Walking a three-helix minibinder along a PCI domain protein

The target was a PCI domain-containing protein from Candidatus Lokiarchaeota archaeon, and the sequence used may be just one domain of it. PCI domains are best known as helical scaffolding parts of large protein assemblies. Nothing here was measured: the structures are models, and every verdict on binding comes from a computed prediction about the interface.

Target sequence: MVDNQIQAKVILFHRKMNTEQFVKELSSAQSFMAEEEYEKALEVLYNLREIEKKGDFDYSLTHKLYQLISNSESLLNQQKILGILKKFESQREKIAFDSLSKILKDENNFSLESGTIRREIEMLILRGKVNYKIQGDSLIL

The site is built from helices. One stretch, from Y59 to Q78, offers aromatic rings (Y59, H63, Y66), polar groups (Q67, S70, N71) and a greasy spot at L75. A second, from T116 to R127, mixes charge (R118, R119, E122, R127) with the hydrophobic M123 and L126. The binder was a 64-residue minibinder whose helix 1 and helix 2 covered most of this surface, with helix 3 near the charged end.

Starting binder: REEIKRALFELYRKYPEVRSELSWFYFALDFLPDLPLEILKERVREEFERSGNPAFRELLRYFE

Predicted starting complex, target first:
Amino acid sequence: MVDNQIQAKVILFHRKMNTEQFVKELSSAQSFMAEEEYEKALEVLYNLREIEKKGDFDYSLTHKLYQLISNSESLLNQQKILGILKKFESQREKIAFDSLSKILKDENNFSLESGTIRREIEMLILRGKVNYKIQGDSLIL
Amino acid sequence: REEIKRALFELYRKYPEVRSELSWFYFALDFLPDLPLEILKERVREEFERSGNPAFRELLRYFE
């Protein structure tokens, strides 16, 4: 065996382990998402994003990473918004998106623009998770 | 659908100022696979009218 073959195997081993670890971490984040533990999923995914910025990873892995980040952020937003809205169902018939934004920020340290909150609620309605209606700048519970 | 997701990925990186708006479409494609693409196209047009951001004009080209 020549030193060049050993060197080539060492290089391949490092790339395979690096890529293999990246894939394993993506799978771990997907498992957290399946368990609805979106904050834990995002911790893994944000760490991978920093690694991806410094590495030379395959396009499909980079795409998958950003897809999971985007979806996990939306799922977390929807989870938090739904939790707050369930509290208001028996207390109010109507709430403005600006008021909901302030409540999320002040009571949950969770800053979302009212437009983003509107978009996440529209998705919850489309997904059939709630039966609310949107009227102008307000949500009808 | 996969072509639109690839476009979203590229636009997500290129236009960070509208990532929240782009994420909505990404999520819709993954979680509402039966939603007619014409509804998504109309929503992209609305986002372009609201913001003026070129990301949405570029995205519209994929809803032929």
């Amino acid at each position: 065996m020549v030193d060049n073959q050993i060197q080539a195997k060492v290089i391949l081993f490092h790339r395979k382990m690096n890529t293999e670890q990246f894939v394993k971490e993506l799978s771990s984040a997907q498992s957290f998402m399946a368990e609805e533990e979106y904050e834990k999923a995002l911790e893994v995914l944000y760490n991978l994003r920093e690694i991806e910025k410094k590495g030379d990873f395959d396009y499909s892995l980079t795409h998958k990473l950003y897809q999971l980040i985007s979806n996990s952020e939306s799922l977390l937003n929807q989870q938090k918004i739904l939790g707050i809205l369930k509290k208001f169902e028996s207390q109010r018939e109507k709430i403005a998106f600006d008021s909901l934004s302030k409540i999320l920020k002040d009571e949950n340290n969770f800053s979302l623009e009212s437009g983003t909150i509107r978009r996440e609620i529209e998705m919850l309605i489309l997904r059939g998770k709630v039966n609310y209606k949107i009227q102008g700048d307000s949500l009808i519970l | 659908r996969e072509e639109i997701k690839r476009a979203l990925f590229e636009l997500y990186r290129k236009y960070p100022e509208v990532r929240s708006e782009l994420s909505w479409f990404y999520f819709a494609l993954d979680f509402l696979p039966d939603l007619p693409l014409e509804i998504l196209k109309e929503r992209v047009r609305e986002e372009f009218e609201r913001s003026g951001n070129p990301a949405f004009r570029e995205l519209l080209r994929y809803f032929e």

The first step tested the mutation E10→P. E10 sat in the binder's helix 1, where it hydrogen-bonded to the target's Y59 and lay against its ring. Per the run, E10→P appeared to compromise predicted binding severely, so the starting design remained the current lead. The model gave no trustworthy placement for the mutant, so its contacts can't be read. A likely reason is that proline, which lacks a backbone N–H, disturbed the helix.

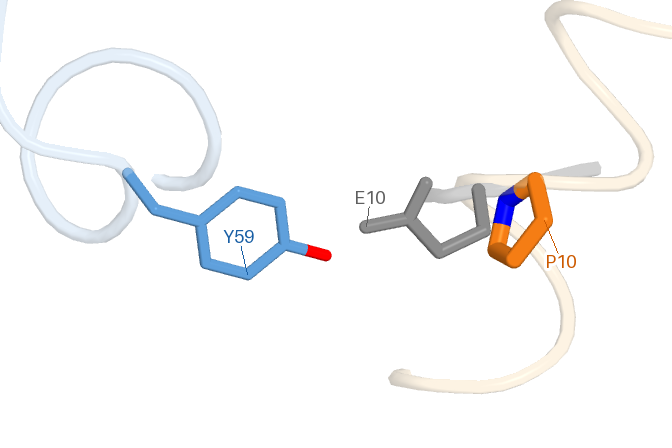
Close-up of E10→P near the target's Y59, with the old side chain in gray, the new one in orange and the target's residues in blue. The close-ups each come from a single predicted structure, whose polar contacts are dashed; the discussion ignores those that don't recur across predictions.

The next step was R43→Q. R43, on the binder's helix 3, formed a salt bridge with the target's E122. The R43→Q form was predicted to grip the target far less tightly, and the mutation was dropped. Again the binder could not be placed with confidence. Glutamine is polar but uncharged, so losing the attraction to E122 probably contributed.

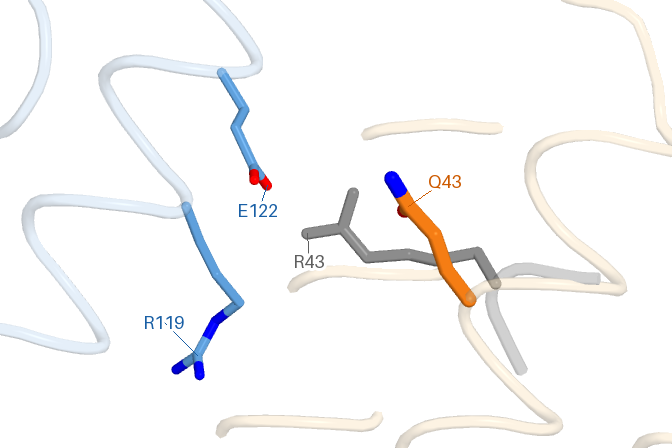
Close-up of R43→Q with the target's R119 and E122.

Then two neighbors on helix 2 changed together, Y26→F and F27→Y. Y26 hydrogen-bonded to the target's H63 and rested on Q67, while F27 filled a pocket lined by N71, S74, L75, Q78, M123 and R127. The double mutant was probably a much worse binder, and the lead stood. With no reliable pose, the two effects can't be separated. One plausible factor is that phenylalanine at 26 has no hydroxyl with which to hydrogen-bond to H63.

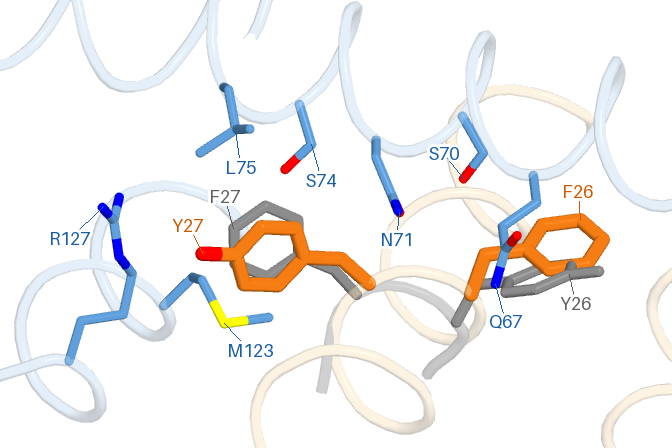
Close-up of F27→Y and Y26→F with the target's Q67, S70, N71, S74, L75, M123 and R127.

Another pair followed, F9→Y on helix 1 and F31→I on helix 2. F9 nestled among the target's Y59, T62, H63 and Y66, and F31 lay against N71 and L75. Per the run, this pair appeared to compromise predicted binding badly, and neither mutation was kept. No dependable pose came out, so blame can't be assigned, though isoleucine did remove an aromatic ring at position 31.

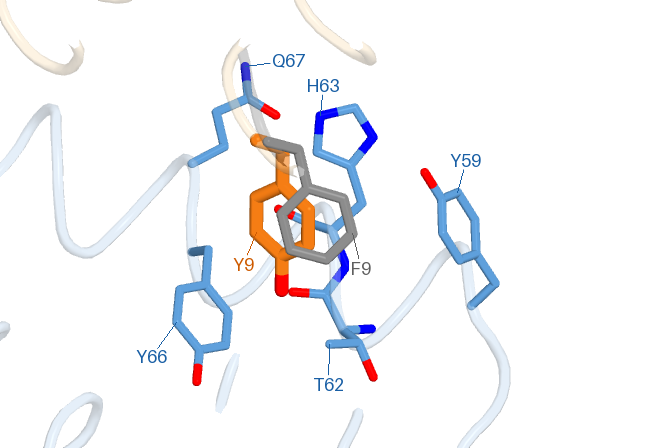
Close-up of F9→Y, laid onto the earlier design's pose, with the target's Y59, T62, H63, Y66 and Q67.

F9→Y was tried again, now beside D30→N. D30, on helix 2, hydrogen-bonded to the target's Q67 and N71. This form of the binder was predicted to grip the target less tightly, so the lead did not change. Y9 still touched Y59, H63 and Y66 but no longer T62, and N30 kept both hydrogen bonds. Those contacts don't clearly explain the loss, and the pairing leaves open which mutation caused it.

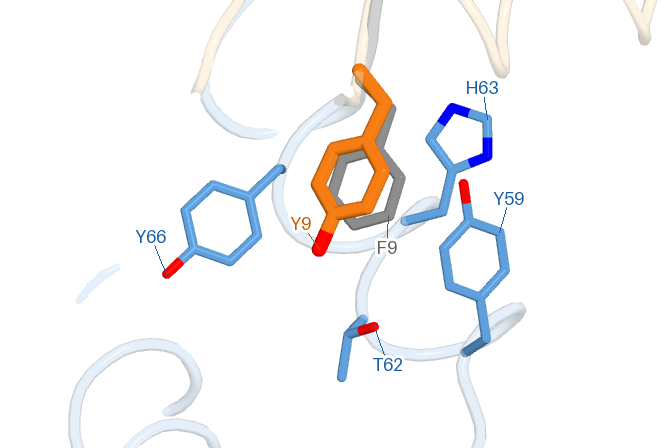
Close-up of F9→Y with the target's Y59, T62, H63 and Y66.

F27→M came alone, in the pocket described above. The methionine version was probably a better binder, and it became the current lead. M27 kept its contacts with the target's N71, S74, L75 and M123 while giving up Q78 and R127. Elsewhere, the binder's Y12 now met S70 and its R13 met Y66. Methionine is hydrophobic and more flexible than phenylalanine, which may have let it suit this pocket better.

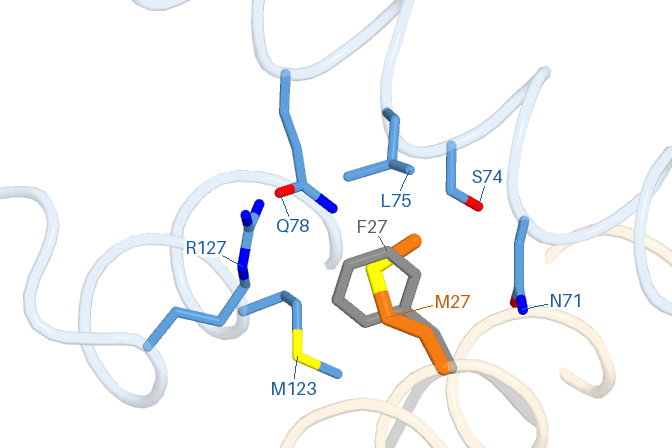
Close-up of F27→M with the target's N71, S74, L75, Q78, M123 and R127.

Next, K5→Y on helix 1 was combined with F31→Y on helix 2. K5 touched the target only through a hydrogen bond from its own backbone to H63, and F31 now rested on L75 alone. Per the run, the pair appeared to boost predicted binding, and both mutations were carried forward. Y5 kept the backbone hydrogen bond, and Y31 reached N71 as well as L75. A tyrosine can bury its ring and still show a polar edge, which may suit that mixed spot, but the credit can't be divided.

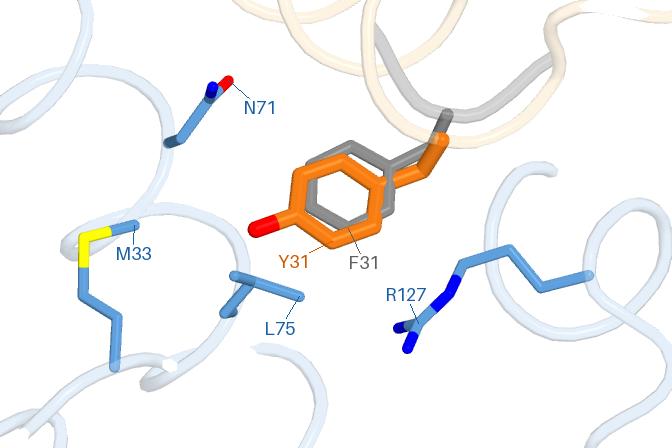
Close-up of F31→Y with the target's M33, N71, L75 and R127.

F9→Y then returned, this time by itself on the new lead. F9 was still surrounded by the target's Y59, T62, H63 and Y66. The F9→Y form was predicted to grip the target more tightly, and it became the lead. Y9 held all those contacts and added a hydrogen bond to T62, a likely benefit of its hydroxyl. R13 of the binder also gained a salt bridge with E52, while E10 lost its hydrogen bond to Y59 and Y26 lost its own to H63.

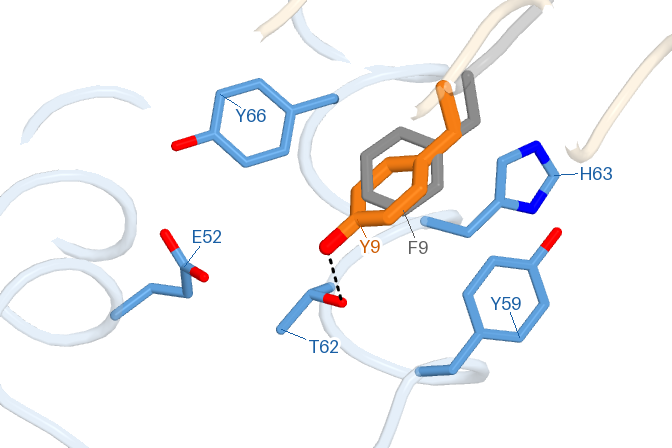
Close-up of F9→Y with the target's E52, Y59, T62, H63 and Y66.

The next step paired R6→Q on helix 1 with R43→Q on helix 3. R6 lay against the target's Y59, and R43 still bridged to E122. The double mutant was probably a worse binder, so the lead was retained. Both glutamines made only glancing contact, Q6 with Y59 and H63, and Q43 with E122. As before, the missing charge opposite E122 offers a reasonable explanation, though R6→Q may have shared in the damage.

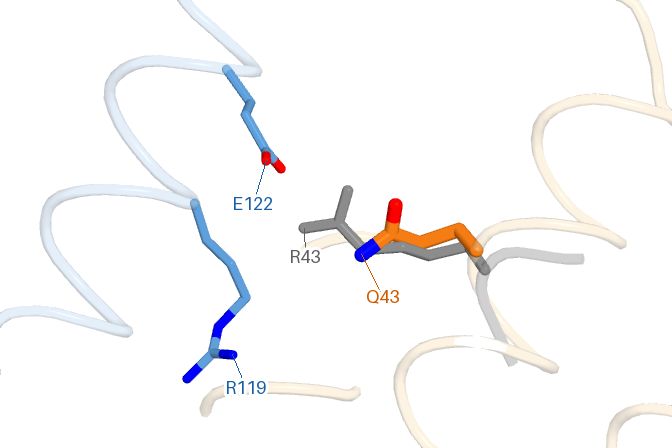
Close-up of R43→Q with the target's R119 and E122.

N53→H changed a loop residue of the binder that had no steady contact with the target. Per the run, it appeared to be neutral for predicted binding, and it was not adopted. H53 made no steady contact either. Hydrogen bonds did appear elsewhere, from W24 to the backbone of the target's R119 and from Y26 to H63, but without a visible gain. A residue this remote would be expected to matter little.

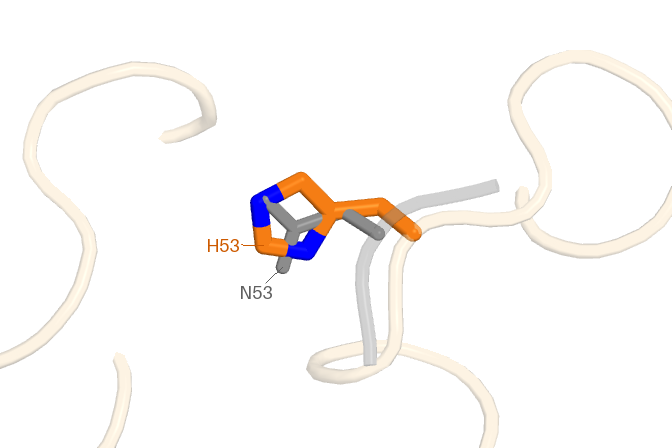
Close-up of N53→H, with no target residue close enough to be drawn.

Two helix 2 positions then changed at once, E21→T and M27→W. E21 formed a salt bridge with the target's R119, and M27 sat among N71, S74, L75 and M123. This form was predicted to grip the target far less tightly, and the lead stayed put. No pose could be trusted. Tryptophan is much bulkier than methionine and may not have fitted the pocket, but the loss of E21's charge can't be ruled out.

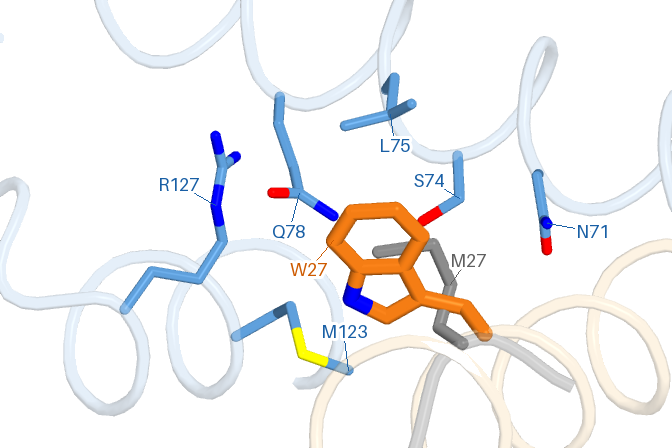
Close-up of M27→W with the target's N71, S74, L75, Q78, M123 and R127.

Position 21 came up again as E21→A, together with L32→V in the loop after helix 2. E21 still bridged to R119, and L32 touched M123, L126 and R127. The pair was probably a better binder, and it became the new lead. On paper this is surprising: A21 kept contact with R119 but lost the salt bridge, and V32 touched only L126. Y31 gained R127 and L35 gained L126, yet the contacts don't really explain the improvement.

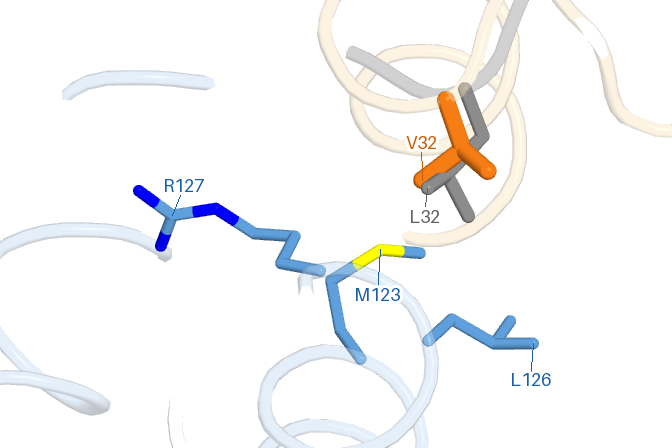
Close-up of L32→V with the target's M123, L126 and R127.

M27→V followed alone, in the pocket of N71, S74, L75 and M123. Per the run, it appeared to be neutral for predicted binding, and methionine was kept. V27 touched N71 and M123, and its backbone hydrogen-bonded to N71. Meanwhile Y9 lost its hydrogen bond to T62 and Y26 regained one to H63. Valine is smaller but still hydrophobic, which may be why little changed.

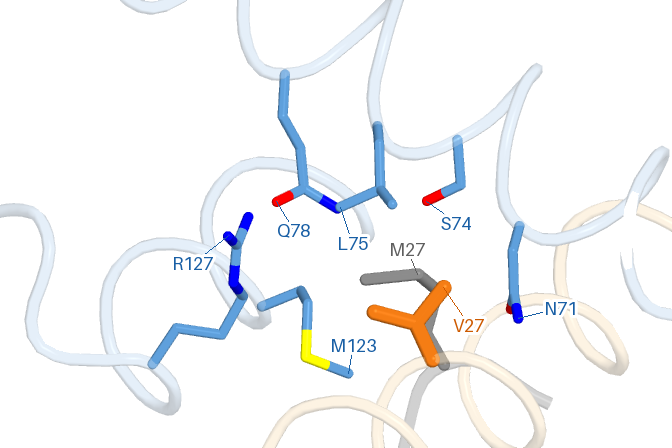
Close-up of M27→V with the target's N71, S74, L75, Q78, M123 and R127.

S20→P, early in helix 2, was joined by R50→A on helix 3. S20 hydrogen-bonded to the target's T116, while R50 sat near R118 and R119, all three positively charged. The double mutant was predicted to grip the target just as tightly, so the lead was unchanged. P20 only grazed T116 and R119, and A50 had no steady contact. Losing a hydrogen bond and relieving a repulsion may have cancelled out.

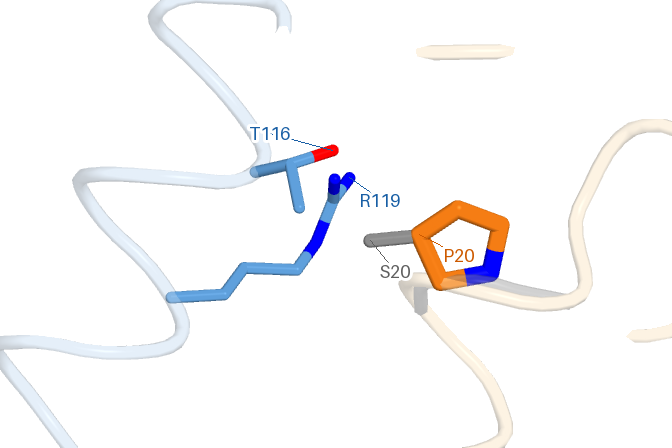
Close-up of S20→P with the target's T116 and R119.

S20→P was repeated with a different partner, V44→A on helix 3. S20 had the same hydrogen bond to T116, and V44 had no steady contact with the target. This was probably a neutral change, and it was not taken up. P20 again only skimmed T116 and R119, and A44 touched nothing steadily. The simplest inference is that the serine's hydrogen bond contributes little.

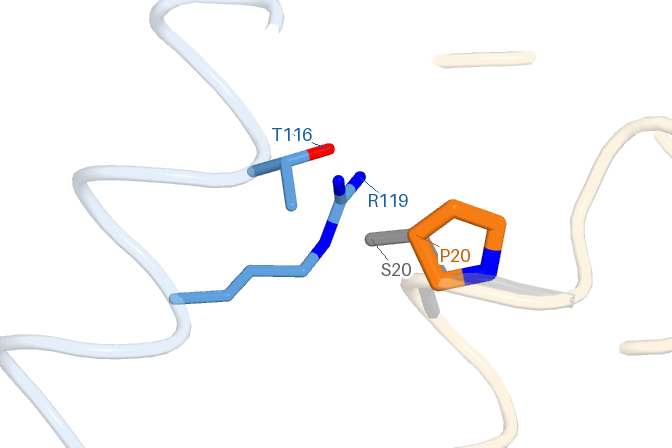
Close-up of S20→P with the target's T116 and R119.

R6→F and Y26→K were then made together. R6 lay on the target's Y59, and Y26 covered H63, Q67 and S70. Per the run, the pair appeared to compromise predicted binding severely, and the lead survived. F6 had no steady contact. K26 hydrogen-bonded to H63 and touched Q67 but lost S70, and Y9 lost its contacts with T62. Replacing an aromatic ring with a flexible charged chain probably hurt, though R6→F may have too.

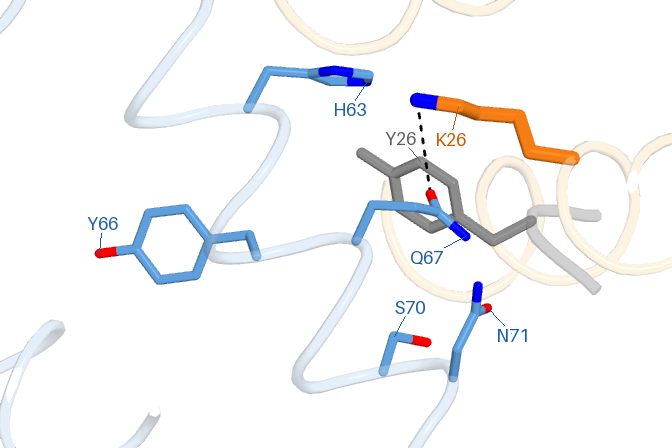
Close-up of Y26→K with the target's H63, Y66, Q67, S70 and N71.

L35→W altered a loop residue resting on the target's L126. The tryptophan form was predicted to grip the target less tightly, and leucine stayed. W35 still lay against L126, so the contacts don't explain the drop; the extra bulk may simply have fitted poorly.

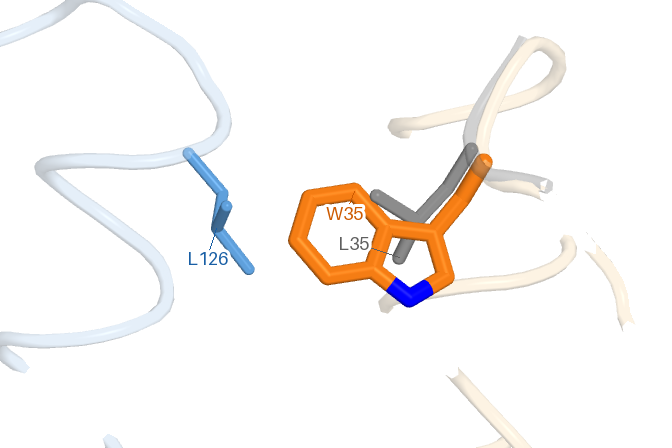
Close-up of L35→W with the target's L126.

The best design overall was therefore the lead set by E21→A with L32→V, which also carried F27→M, K5→Y, F31→Y and F9→Y. It was predicted to be far better than the starting binder, with a confidently modelled interface.

Final binder: REEIYRALYELYRKYPEVRSALSWFYMALDYVPDLPLEILKERVREEFERSGNPAFRELLRYFE

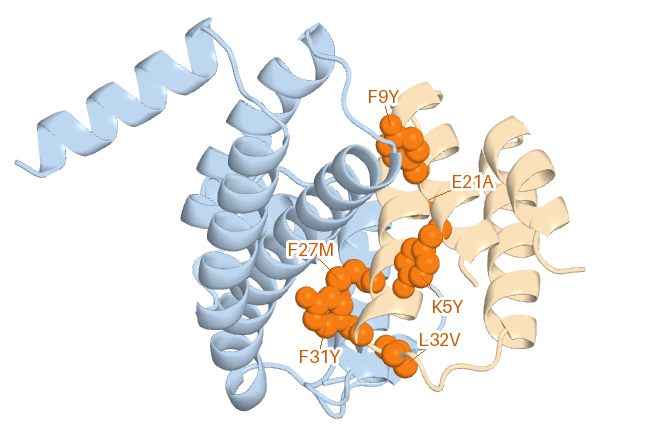
The whole final complex, with the target in pale blue, the binder in pale orange and the side chains that differ from the start as orange spheres.

What does this target want from a binder? Along Y59 to Y66, the predictions favor an aromatic at position 9, with tyrosine best once the surrounding design suited it; the same mutation had failed earlier in two pairs. Position 27 calls for a medium-sized hydrophobic: methionine beat phenylalanine and valine matched methionine, while tyrosine and tryptophan failed, though only in company. Tyrosine is the safer choice at 26, and tyrosine at 31 came with a gain shared with Y5. D30, facing Q67 and N71, is worth keeping, on the weaker evidence of one paired loss.

Near E122, the predictions favor a positive charge at position 43, since R43→Q alone was very costly. R6 also looks worth keeping, but it was only ever changed alongside another residue. Leucine suits position 35 against L126. Alanine at 21 and valine at 32 helped as a pair, so neither can be credited alone. Positions 20 and 53 look forgiving. The things to avoid are proline at position 10, the loss of positive charge opposite E122, and tryptophan at 35.